How can a small helical protein grip a surface that mixes oily side chains with charged ones? This site on a group 1 truncated hemoglobin from Myxococcota poses that problem: methionine and phenylalanines lie near arginines, glutamates and exposed backbone, and burying a polar group without a partner carries a cost. The structures and binding effects described here come from calculation, not from experiment.

The target sequence: MVSRFEAIGGERALRAIIDDFVARMTSDAMIGFFFAKVDRARLAEKEYEHAADFLGAPDVRYTGRPLRAAHGPHRIFGGQFARRKEILRQVLIAHRVPEDVQRAWLEHVESLRAEVTSDPGSECR

The starting binder, three helices with a long loop before the third: SEEEEKEARKIELLKGAIESLLMAIEIYENGPSPDFEAFEDYISPGDVTREQILKMIKVIIDLANQ

Here is the predicted structure of the unmutated complex.
């Protein structure tokens, strides 16, 4: 049985998917302004690493997630989260990612929202 | 059903678009807040223009009509 990473075509395929995703996200009419000062190359590399880790890539190292200093960031991230997920969904379709991988990937992304918002203490910090 | 799932996704996207628009209006009026954005690698807003706000409103109207 092959990993999801191999099933989509490995590093080259994933980088194509991520580059397209970052391009659409950072130029998006609704959420692009959030990324105006972001280093796009660093953003693309971080997005690649997170996706590759989820998909089962053999050589991806965990890089640790930044700690959040949370004074009201969830309201800011709510609209961004839904739109980013929809952009990802469209990118996965455009790159003909197998439907079972699309579903698993989008469910993983959705679990990140619930994880971020499921800790009431984090929202007050 | 598939049709119910599509409608729920549309509603979620509409709600999210409104939230994004309100944030964009806040930044248009007051500029981006460095305190909220200094910590996160993924988000660092710049200034927001009137044309961006108008484009966002147009996207929301189009989304509502789908």

Each variant is built on, and compared with, the best design so far, called the reference.

What happens with F39D, which puts a charge in helix 2 where the binder's Phe39 rests on target Ala69?

Prediction: computed binding goes up, and this variant becomes the reference. Asp39 finds no lasting partner, so the contacts do not explain the gain, though the ring is evidently dispensable.

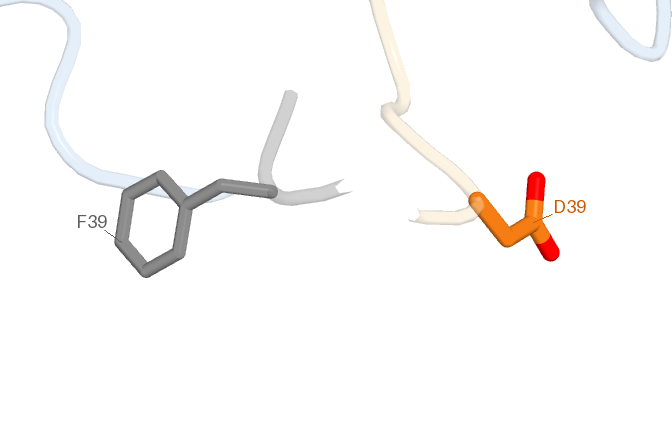
F39D with the old binder overlaid on the new pose, old side chain gray and new orange; target residues, blue in close-ups, are too distant to appear. These views use one predicted model apiece and draw its polar contacts as dashes; the discussion ignores those that don't recur across predictions.

Can the binder's loop take Y42R? Tyr42 lies against target Leu43, Lys46 and Tyr62, hydrogen bonding to the last.

Prediction: the ranking is essentially unchanged, and the reference stays. Arg42 only grazes target Phe35, Val38, Pro66 and Leu67, suggesting that the tyrosine's contacts count for little in this design.

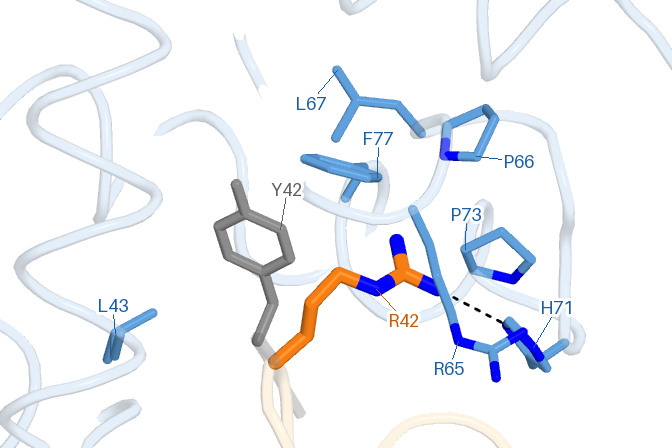
Y42R with nearby target residues, including Leu43, Pro66 and Leu67.

How do R9W, M23L and I27L fare together in helix 1? The binder's Arg9 forms a salt bridge with target Glu86, Met23 touches target Phe34 and Ile76, and Ile27 meets target Phe33.

Prediction: the variant underperforms badly in silico. Trp9 contacts target Ala82 and hydrogen bonds to Glu86, but cannot pair charges. Both leucines reach target Phe33, while binder Met56 loses it. The missing salt bridge is a plausible cause, though the mutations cannot be separated.

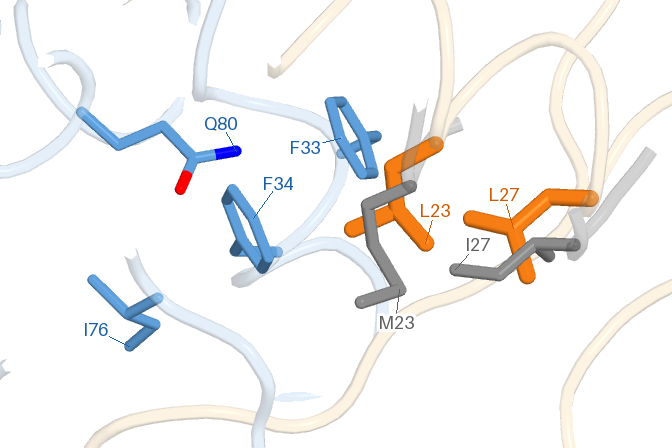
M23L and I27L beside target Phe33, Phe34, Ile76 and Gln80.

What about E19M alone? In helix 1, the binder's Glu19 hydrogen bonds to the backbone of target Gly79.

Prediction: computed binding drops steeply. Met19 settles against target Phe77 instead. A glutamate oxygen is well suited to accepting a backbone hydrogen bond, and nonpolar contact seems a poor replacement.

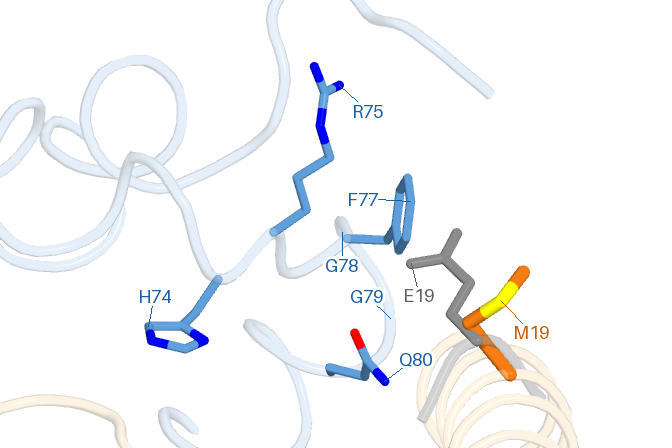
E19M near target Phe77, Gly78 and Gly79.

Next, what do R9L, E12Q and E19D do? In helix 1, the binder's Arg9 and Glu12 form salt bridges with target Glu86 and Arg113, respectively, and Glu19 bonds to target Gly79.

Prediction: the calculation disfavors the combination. Leu9 hardly reaches the target, Gln12 bonds to the backbone of target Ser122, and Asp19 lies against target Phe77. Aspartate keeps the charge but may be too short for the Gly79 bond. Any of the lost polar links could contribute.

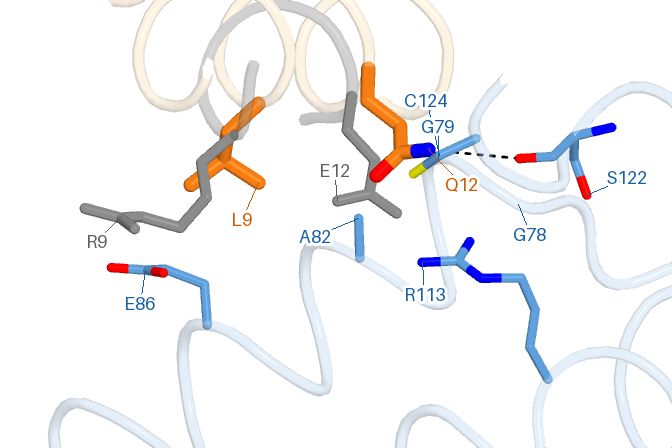
E12Q and R9L with target Ala82, Glu86, Arg113 and Ser122.

How does helix 3 respond to M56L, where the binder's Met56 spans target Met30 and Phe33?

Prediction: the variant ranks far worse. Leu56 keeps Met30 but misses Phe33. Elsewhere, binder Ile60 leaves Met30 and the Arg9 salt bridge disappears. Methionine's longer, flexible chain probably covers this patch in a way that branched leucine cannot.

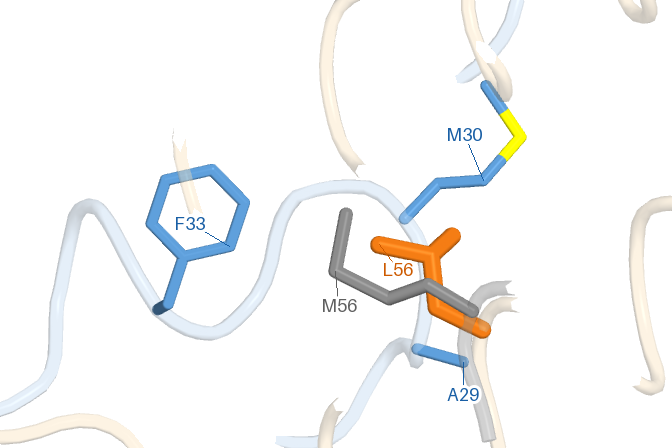
M56L opposite target Ala29, Met30 and Phe33.

What follows from L13F, A24I and F36Q? In helix 1, the binder's Leu13 touches target Ala82 and Glu86, and Ala24 touches target Phe33. In helix 2, Phe36 rests on target Ile76.

Prediction: the set is strongly disfavored. Phe13 and Ile24 keep the same partners, while Gln36 has no stable contact. The binder also loses its Arg9 salt bridge and Val48's contact with target Phe33. Extra bulk may shift helix 1, or the missing ring may be responsible.

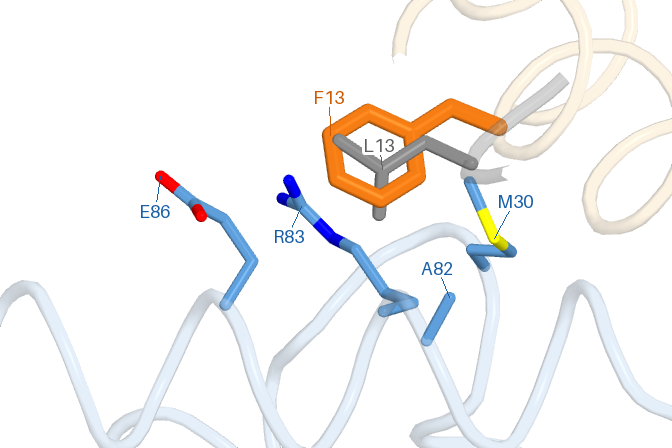
L13F among target Met30, Ala82, Arg83 and Glu86.

And E19G, D41I and M56R together? The binder's Glu19 bonds to target Gly79, Asp41 in the loop forms a salt bridge with target Arg42, and Met56 covers target Met30 and Phe33.

Prediction: computed binding falls sharply, and the calculation cannot place the binder reliably. There are no trustworthy new contacts to interpret, but removing polar links while bringing a charge to an oily patch could be too disruptive.

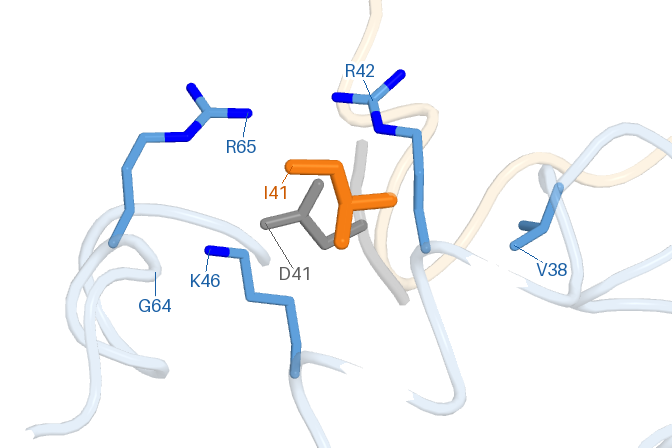
D41I with target Val38, Arg42, Lys46 and Arg65.

What is the effect of S20L with S44N? In helix 1, the binder's Ser20 hydrogen bonds to the backbone of target Gly79. In the loop, Ser44 makes backbone-to-backbone bonds with target Phe34, Ala36 and Lys37.

Prediction: the pair outperforms the reference in silico and replaces it. Leu20 nestles among target Met30, Ile31, Phe34, Gly79 and Gln80, while Asn44 retains the backbone bonds to Phe34 and Lys37. Filling a largely nonpolar hollow with leucine is an appealing explanation, but neither mutation is tested alone.

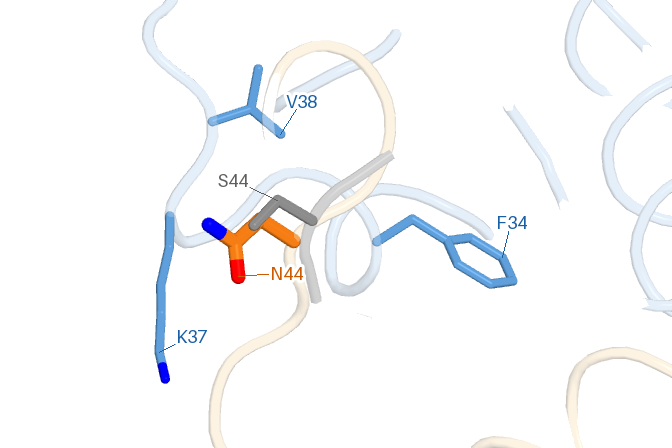
S44N alongside target Phe34, Lys37 and Val38.

Where does P45N lead? The binder's Pro45, in the loop, sits against target Phe33 and Phe34.

Prediction: computed binding goes down. Asn45 keeps only Phe33, and its binder neighbor Asn44 loses touch with target Val38. Proline probably both stiffens the loop and suits the aromatic surface better than an amide does.

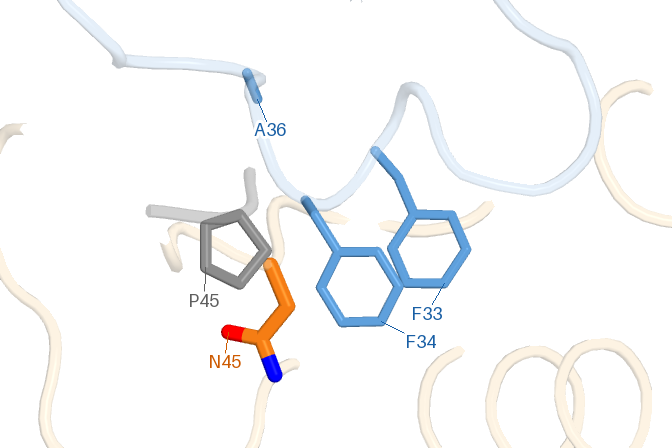
P45N next to target Phe33, Phe34 and Ala36.

How do E12N, E19Q and I60V compare? The binder's Glu12 pairs with target Arg113, Glu19 bonds to target Gly79, and Ile60 in helix 3 contacts target Met30.

Prediction: this variant ranks worse. Gln19 preserves the Gly79 bond, but Asn12 has no salt bridge and Val60 merely brushes Met30. Lost charge and shorter reach are both possible causes.

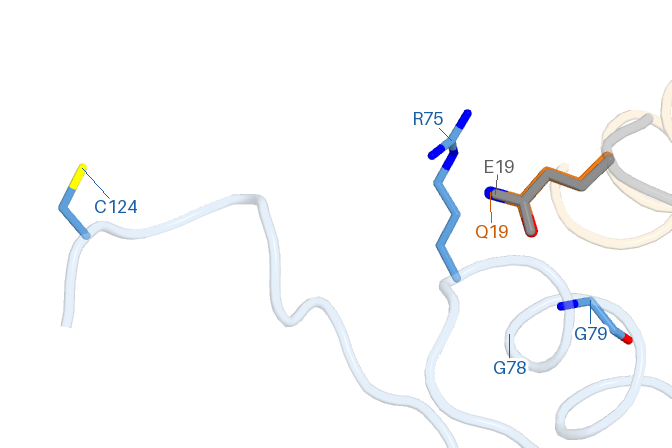
E19Q near target Arg75, Gly78 and Gly79.

What does A17D do in helix 1, where the binder's Ala17 scarcely touches target Met30?

Prediction: the result is about level, so the mutation is not kept. Asp17 contacts Met30 and gains a salt bridge with target Arg83. The cost of stripping water from the carboxylate may cancel that benefit.

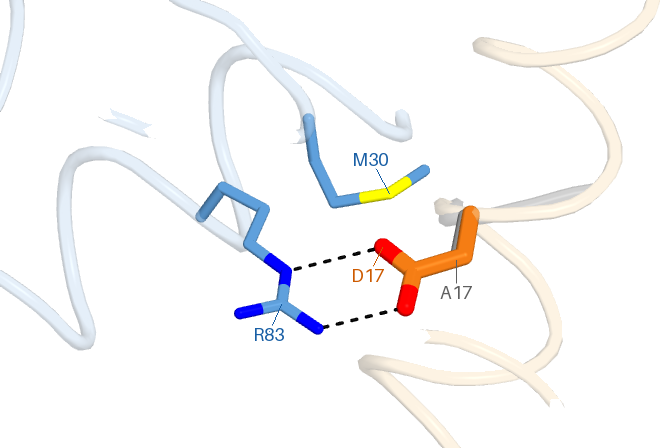
A17D with target Met30 and Arg83.

Does V59S make a difference? The binder's Val59, in helix 3, leans on target Met30.

Prediction: computed binding holds roughly steady, and the reference is retained. Ser59 still touches Met30, so this position seems not to need a hydrophobic side chain.

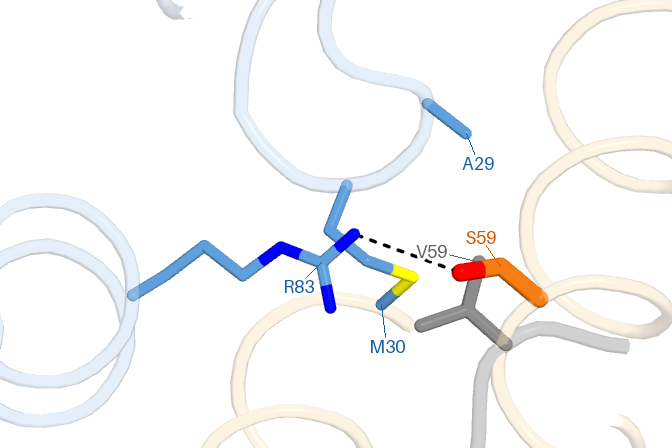
V59S near target Ala29, Met30 and Arg83.

How about L13A with V48T? The binder's Leu13 lies on target Ala82 and Glu86, and Val48 in the loop lies on target Phe33.

Prediction: the pair underperforms in silico. Thr48 keeps Phe33, but Ala13 makes no consistent contact, and binder Glu12 loses both target Ala82 and its salt bridge to Arg113. Leucine may brace this end of helix 1, although the added hydroxyl at 48 could also matter.

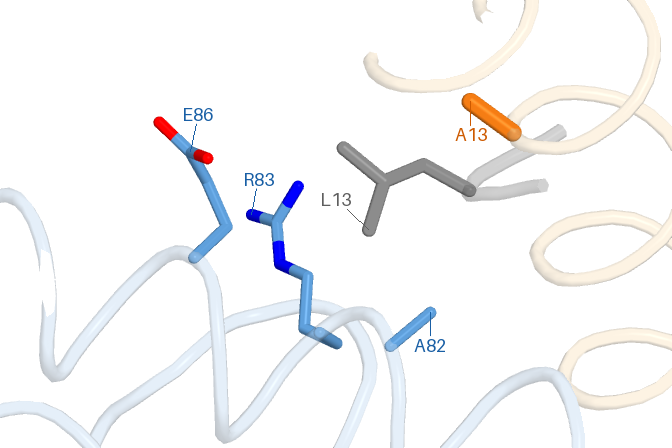
L13A facing target Ala82, Arg83 and Glu86.

What comes of M23I, D39Q and Q52E? The binder's Met23 contacts target Phe34 and Ile76, Asp39 now touches target Ala70, and Gln52 in helix 3 has no regular partner.

Prediction: the calculation favors the combination, which becomes the reference. Ile23 meets target Phe33, Phe34 and Phe77, Gln39 just grazes target Arg75, and Glu52 remains unpartnered. Isoleucine's fit among the rings may account for the gain, but the other mutations could contribute.

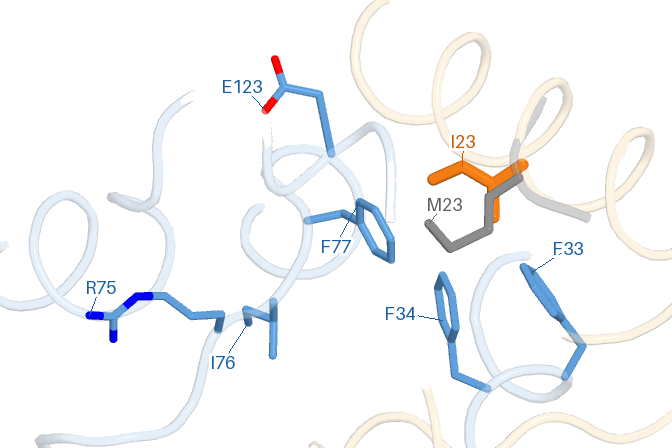
M23I among target Phe33, Phe34, Ile76 and Phe77.

What does E12Y bring, given that the binder's Glu12 touches target Ala82 and pairs with target Arg113?

Prediction: the variant ranks much worse. Tyr12 keeps Ala82 but cannot form the salt bridge. Binder Arg9 also loses its bridge to target Glu86, and Leu13 leaves Ala82. Every replacement for Glu12 is neutral and appears in a disfavored variant, suggesting that its charge helps anchor helix 1.

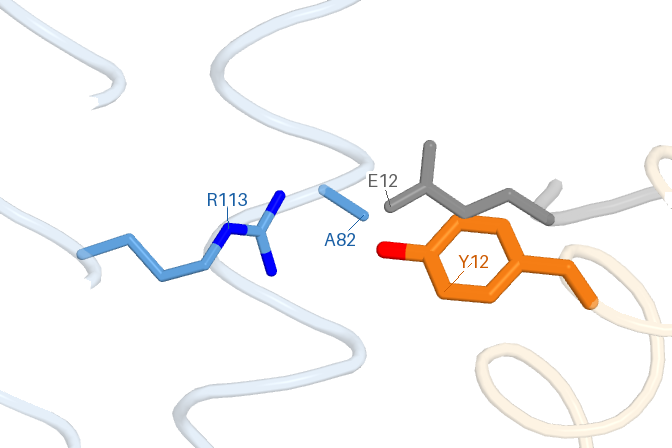
E12Y beside target Ala82 and Arg113.

The best design overall differs from the start by S20L, M23I, F39Q, S44N and Q52E. It ranks far better in predicted binding, and its interface is modelled with confidence.

Its sequence: SEEEEKEARKIELLKGAIELLLIAIEIYENGPSPDFEAQEDYINPGDVTREEILKMIKVIIDLANQ

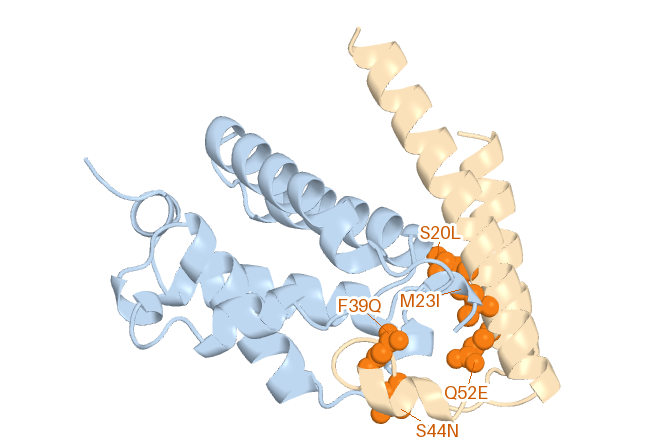
The final complex, with the target pale blue, the binder pale orange and side chains that differ from the start as orange spheres.

For this target, the predictions favor nonpolar cover over its Met30, Phe33, Phe34 and Phe77. On the binder, that means leucine at 20, isoleucine at 23, proline at 45 and a long, flexible methionine at 56, supported by Ile27, Phe36, Ile43, Val48 and Ile60. The binder's loop adds backbone hydrogen bonds from position 44 to target Phe34 and Lys37.

Around that patch, the predictions favor matched polar groups: binder Glu12 for target Arg113, binder Glu19 for the backbone of target Gly79 and, on less direct evidence, binder Arg9 for target Glu86, with a medium-sized Leu13 nearby. Binder positions 17, 39, 42 and 59 appear more tolerant. The changes to avoid are trading those polar anchors for hydrophobic bulk, shortening Met56 and replacing Pro45 with a flexible polar residue.